# Changing a nanobody against a Citrobacter sugar tyrosine-protein kinase

The target is a sugar tyrosine-protein kinase from Citrobacter amalonaticus: MVYRLYAEVRNEAQEKVAYFQSLYNKNDFSNMYANGTNDFQKITSKEDFFMLMRKKKEILGDFIKSDLISSNVINANVVVLTYRSTYTHYSLVEEFTLMRKDDSDKLRLGTYFIDDGGKRGKVIKL

The starting nanobody, numbered sequentially, is: QVQLQESGGGLVQAGGSLRLSCAASGSTSNIYFMGWYRQAPGKEREFVAGIYVNGLPLYADSVKGRFTISRDNDTVYLQMNSLKPEDTAVYYCAAKVLLGNPLNISATYWGQGTQVTVSS

In silico complex, binder last:
């Protein structure tokens, strides 16, 4: 029971990240932001998010591919995914936290960070 | 630079309670998340519970309803009730810190760990 639920939410989280990367390549930052949780949007204004995404495009270029390094299903409603992502100009480690209120809700972006390379990987300084 | 010091571990019988503390020091103003992970011998480190700076708590399903995370300034607490032998592990405090710059770079800092042993 729990293993099937965890596999389902992990797959949904991976699909959501793939969707975000497709939106990123289309410069559809508005839909990326709209798929943030309420808490994400409270902490990060739309303007700040757009500035982050535009700067990301300027420095990294377009998304090409990623390899999942780890998935941590914290519970049925929270998944942390870590990827080694390849962009036009750089490869780096990205961390996405996908969250939902309950199993009737859709996963949304809770947090996004580039990993600094502590025990999990190398960070490319820009 | 963030340093984390755990305390409150020990030996307890099944069904008992422990309260873990983790005090953060150093450059703590940009901590956005603090939490607890645990590692039993021969197993991978796993998430237990954590709390964002806005007060949002997260719990692993295995501890939900038994453990309570709370935060007071730069110290987080883990109240552990109804302990089971399966909870036996070294518990590590972690803090996720926003380092700043245009790409939202973060770092994770770890404590040295505190042993929790639950006897049957």
């Amino acid at each position: 029971m729990v293993y099937r639920l965890y596999a389902e939410v992990r797959n949904e989280a991976q699909e959501k990240v793939a969707y975000f990367q497709s939106l990123y390549n289309k410069n559809d930052f508005s839909n990326m932001y709209a798929n943030g949780t309420n808490d994400f949007q409270k902490i990060t204004s739309k303007e700040d998010f757009f500035m982050l995404m535009r700067k990301k495009k300027e420095i990294l270029g377009d998304f090409i591919k990623s390899d999942l390094i780890s998935s941590n299903v914290i519970n049925a409603n929270v998944v942390v995914l870590t990827y080694r992502s390849t962009y036009t100009h750089y490869s780096l480690v990205e961390e996405f936290t996908l969250m939902r209120k309950d199993d009737s809700d859709k996963l949304r972006l809770g947090t996004y960070f580039i990993d600094d390379g502590g025990k999990r990987g190398k960070v490319i300084k820009l | 630079q963030v340093q984390l010091q755990e305390s409150g571990g020990g030996l307890v019988q099944a069904g008992g309670s422990l309260r873990l503390s983790c005090a953060a020091s150093g450059s703590t103003s940009n901590i956005y998340f603090m939490g607890w992970y645990r590692q039993a011998p021969g197993k991978e480190r796993e998430f237990v519970a954590g709390i964002y700076v806005n007060g949002l708590p997260l719990y692993a399903d295995s501890v939900k309803g038994r453990f309570t995370i709370s935060r007071d300034n730069d110290t987080v607490y883990l109240q552990m009730n109804s302990l089971k032998p399966e909870d036996t592990a070294v518990y590590y405090c972690a803090a996720k810190v926003l380092l700043g710059n245009p790409l939202n770079i973060s770092a994770t800092y770890w404590g040295q760990g505190t042993q929790v042993t639950v006897s049957s």

All structures and binding effects here are computed predictions, not laboratory measurements.

1. The binder's N54, in CDR2, grazes target D39 and I43, while L103, in CDR3, rests against target K56, I59, I114 and L126. Would N54S with L103F hurt binding? Yes, it is predicted to suffer, so the starting design remains the current lead. The variant cannot be placed reliably, which leaves the cause unclear.

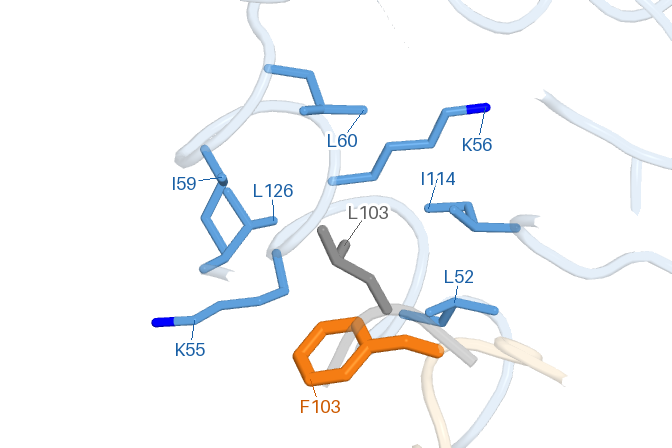
L103F overlaid on the earlier pose near target K56, I59 and I114, with the old side chain gray, the new one orange and target residues blue. In every panel, a dashed line is a polar contact in that particular model; a bond that most other predictions lack is treated as absent in the text.

2. In CDR3, S106 touches target F113 and makes backbone hydrogen bonds with I114 and D116, while T108 brushes D116. What happens to binding with S106K and T108I? It is predicted to fall, and both are dropped. No dependable pose emerges, perhaps because lysine crowds the closely paired backbones.

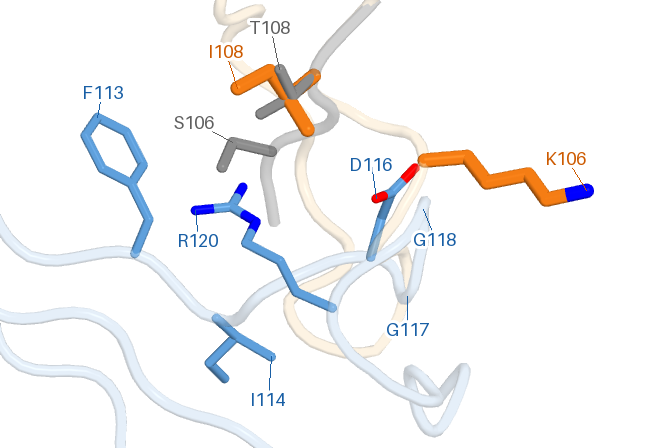
S106K and T108I overlaid on the earlier pose near target F113, I114 and D116.

3. CDR3's L99 leans on target D116, and S106 lies against F113. How do L99T and S106A affect binding? Very favourably in the prediction, making this the current lead. T99 only skims D116, A106 keeps serine's contacts, and binder L103 trades target L126 for K55. Alanine may suit the aromatic neighbour better, though either change could be responsible.

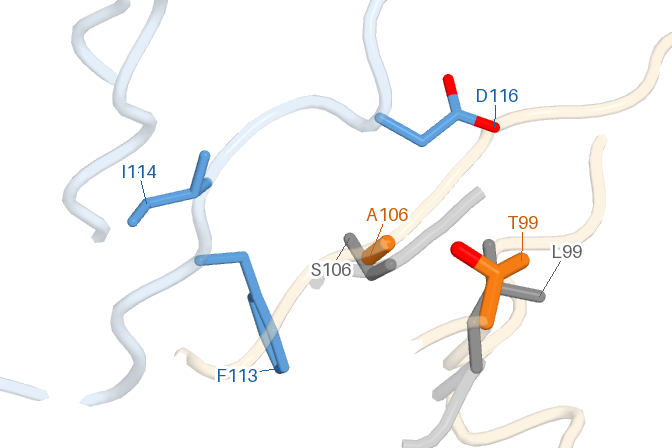
S106A and L99T beside target F113, I114 and D116.

4. CDR2's Y59 makes a backbone hydrogen bond to target N75, and A106 sits against target F113. What is the expected affinity change for Y59L with A106N? A large decrease, so neither stays. The model finds no convincing arrangement. As with lysine, a larger side chain at 106 may not fit.

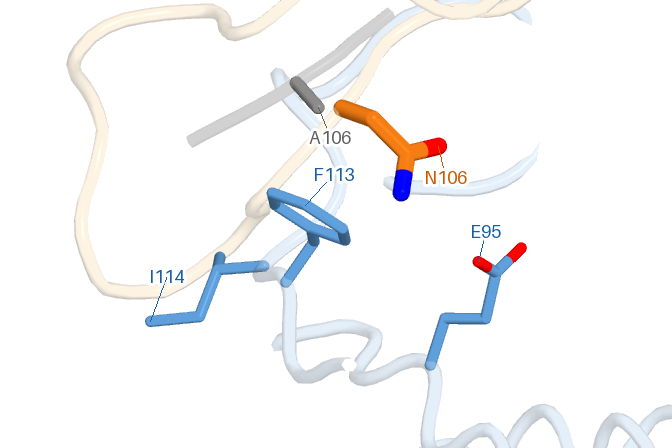
A106N overlaid on the earlier pose near target E95, F113 and I114.

5. Y32, in CDR1, contacts F113 on a target strand. How does Y32R stack up against the current lead? Ahead on predicted binding, so it takes over. Arginine keeps that contact, and binder K96 now reaches F113 too. Positive side chains can sit favourably against aromatic rings, which may explain the gain.

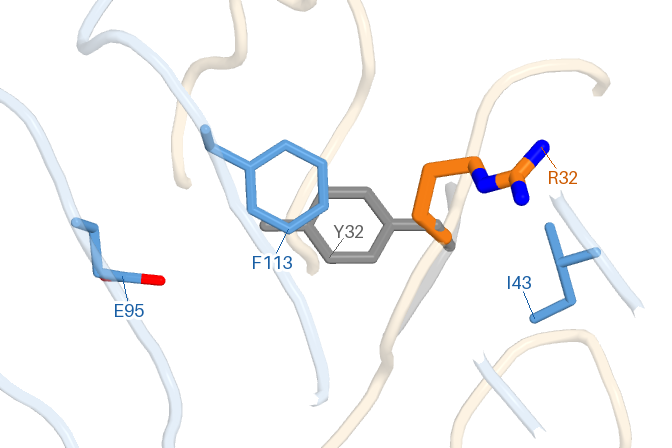
Y32R with target I43, E95 and F113.

6. CDR1's F33 has no lasting target contact, while CDR3's A107 touches D116 in a target loop. Would you expect F33I and A107R to loosen the hold? No, the modelled hold tightens, and both carry forward. I33 grazes target F113, and R107 adds a salt bridge to D116. Positive charge plausibly helps there, but its contribution is not isolated.

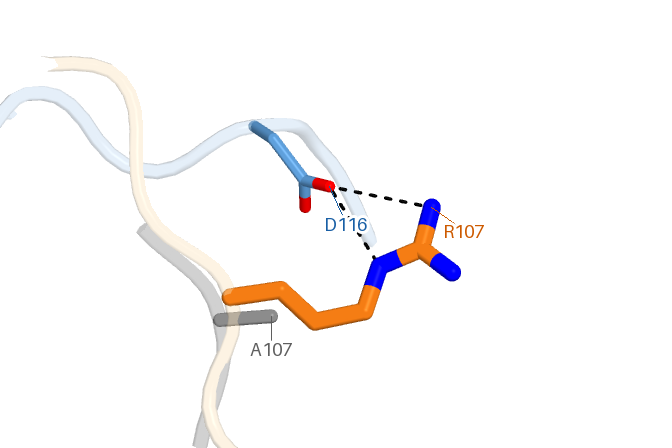
A107R beside target D116.

7. Binder L103 nestles against target K55, K56, I59, L60 and I114. Its neighbour N104 touches target L52 and hydrogen-bonds to the backbone of Y112 and I114. Would L103F with N104H hurt binding? Yes, badly, by prediction, and both are discarded. F103 swaps L60 for L52, while H104 keeps the hydrogen bonds and shifts from L52 to F113. Binder N54 loses a hydrogen bond to target D39, so the two rings may nudge the whole nanobody.

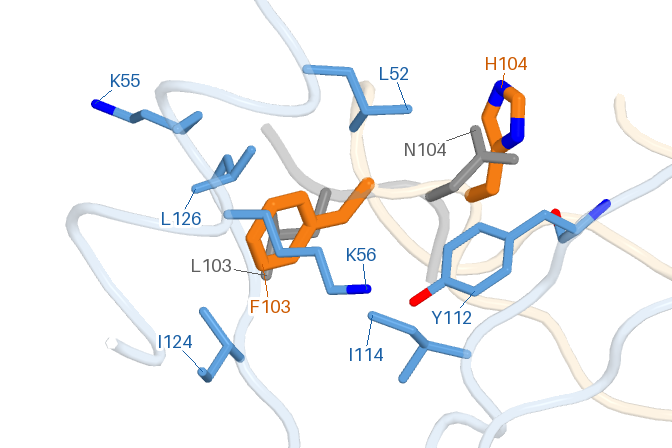
L103F and N104H among target L52, K55, K56, Y112 and I114.

8. Binder N54 hydrogen-bonds to target D39 and touches I43, whereas CDR3's N101 has no persistent contact. What happens with N54S and N101R? Predicted binding goes up, and this becomes the current lead. S54 keeps the hydrogen bond, R101 finds no regular partner, and binder L56 gains contact with D39. The smaller serine may let CDR2 settle closer.

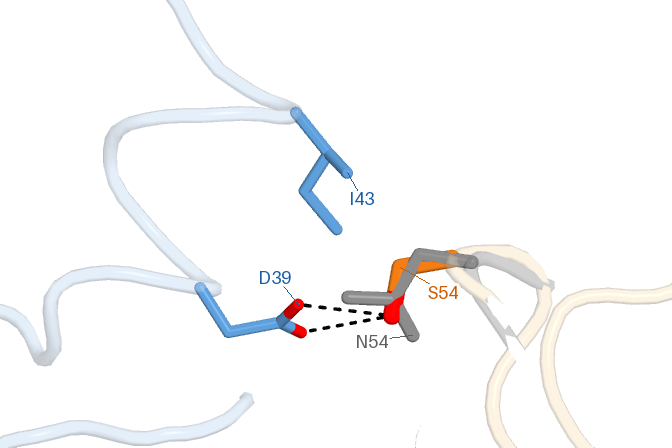
N54S beside target D39 and I43.

9. Binder Y59 bonds to target N75 through its backbone, and L103 sits against the target helix bearing K55, K56 and I59. What is the effect of Y59G with L103F? Unfavourable: computed binding drops, and the current lead stands. G59 keeps its bond, F103 adds target L52, and binder T99 gains a hydrogen bond to target D116. These contacts do not explain the loss, but phenylalanine at 103 keeps appearing in weaker predictions.

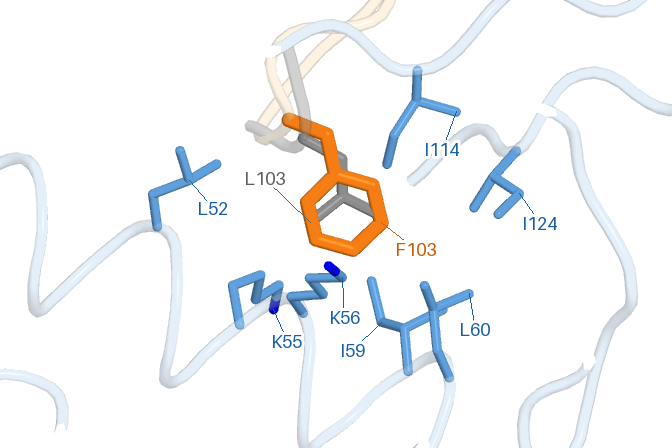
L103F among target L52, K55, K56, I59, L60 and I114.

10. In CDR2, Y52 covers target M99 and T111, while L58 meets target I74 and V78. What affinity change is expected from Y52L with L58D? A steep decrease, so both are set aside. No trustworthy pose remains. Putting a charge against greasy strand residues is probably costly, and losing the broad tyrosine ring may add to that.

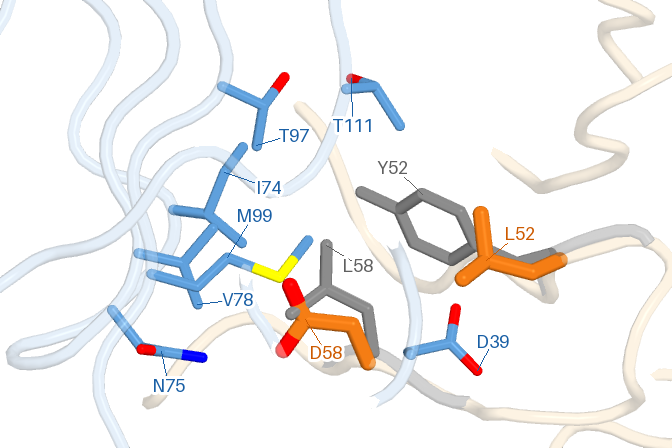
L58D and Y52L overlaid on the earlier pose near target I74, V78, M99 and T111.

11. Binder A106 adjoins target F113, and R107 forms a salt bridge with target D116. How does A106F with R107N compare with the current lead? Far behind on predicted binding, and it goes no further. Its placement is uncertain. Bulk at 106 is again a suspect, although the charge at 107 disappears too.

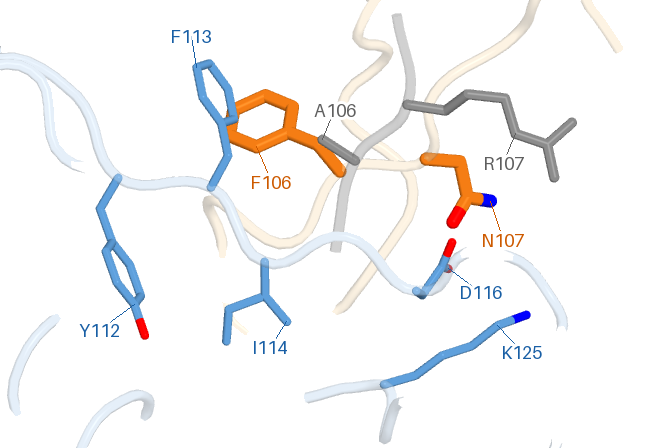
A106F and R107N near target F113, I114 and D116.

12. In CDR3, G100 makes no steady contact and P102 rests on target K55. Would G100N and P102E loosen the hold? No, it is predicted to tighten, giving a new current lead. N100 remains unpartnered, while E102 forms a salt bridge with K55, a plausible source of the gain. Binder V53 and N104 pick up target I43 and L52 respectively, while L103 lets go of L60 and I114.

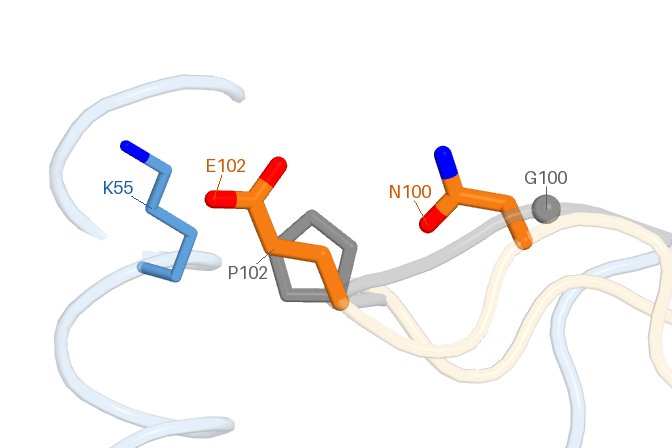
P102E and G100N with target K55.

13. Binder R107 both touches target D116 and pairs with its charge. Would R107K hurt binding? No, the prediction holds about steady, and arginine stays. Lysine keeps the contact without the salt bridge, suggesting that this particular bridge is dispensable when a positive side chain remains nearby.

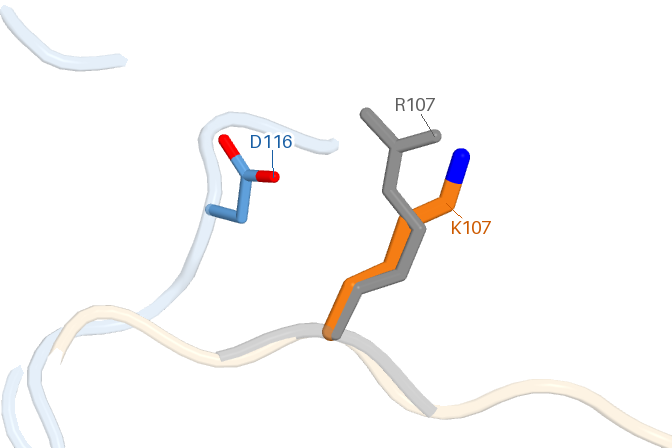
R107K beside target D116.

14. Binder Y59 has its backbone bond to target N75, and L103 contacts target K55, K56 and I59. What happens with Y59G and L103I? Predicted binding roughly stays put, as does the current lead. G59 preserves the bond, and I103 additionally reaches target L52 and I114. Since Y59G with L103F lost ground, position 103 may prefer an aliphatic side chain to a ring.

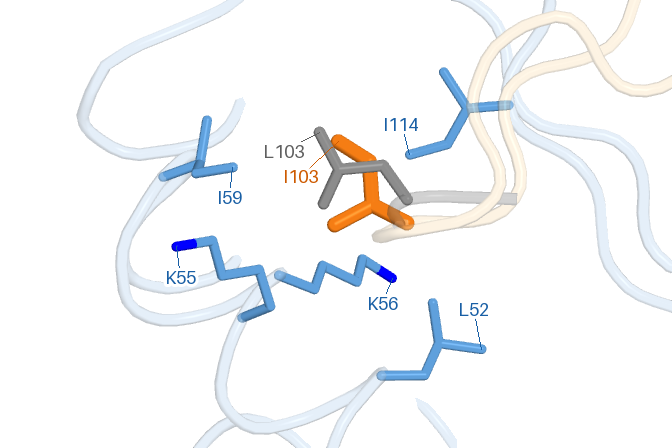
L103I among target L52, K55, K56, I59 and I114.

15. In CDR2, L56 lies against target D39, and Y59 bonds to target N75. How do L56A and Y59F affect binding? The predicted effect is about neutral, and neither is kept. A56 only brushes D39, binder S54 loses its hydrogen bond there, and F59 retains the backbone bond. The D39 contacts therefore seem to contribute little.

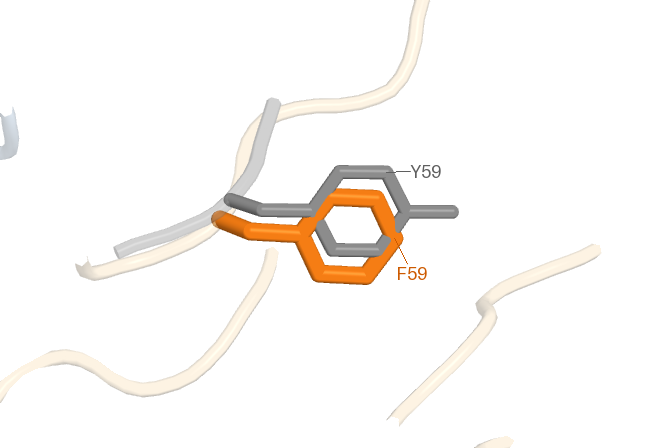
Y59F, with no target residue close enough to draw.

The best design is variant 12, predicted to bind far better than the start. It carries Y32R, F33I, N54S, L99T, G100N, N101R, P102E, S106A and A107R: QVQLQESGGGLVQAGGSLRLSCAASGSTSNIRIMGWYRQAPGKEREFVAGIYVSGLPLYADSVKGRFTISRDNDTVYLQMNSLKPEDTAVYYCAAKVLTNRELNIARTYWGQGTQVTVSS

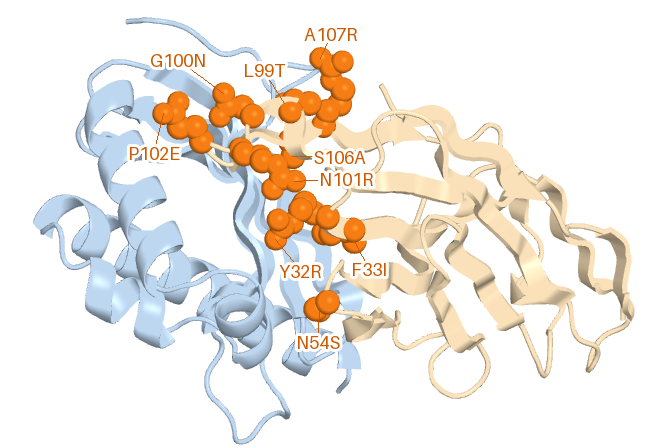
The final complex, with the target pale blue, the binder pale orange and changed side chains as orange spheres.

The predictions favour a CDR3 that hydrogen-bonds through binder 104 and 106 to the target backbone at Y112, I114 and D116. They favour small alanine at 106 and arginine at 32, both against target F113, with K96 pairing with target E95. Elsewhere they favour a positive side chain at 107 beside target D116, glutamate at 102 facing target K55, and leucine or isoleucine at 103 against the same helix. In CDR2, they favour keeping Y52 and L58 on the target's largely hydrophobic strand surface, while 59 binds through its backbone and appears more tolerant.

They argue against larger residues at 106, rings at 103 and 104, and aspartate at 58, although each of those was tried only alongside another change.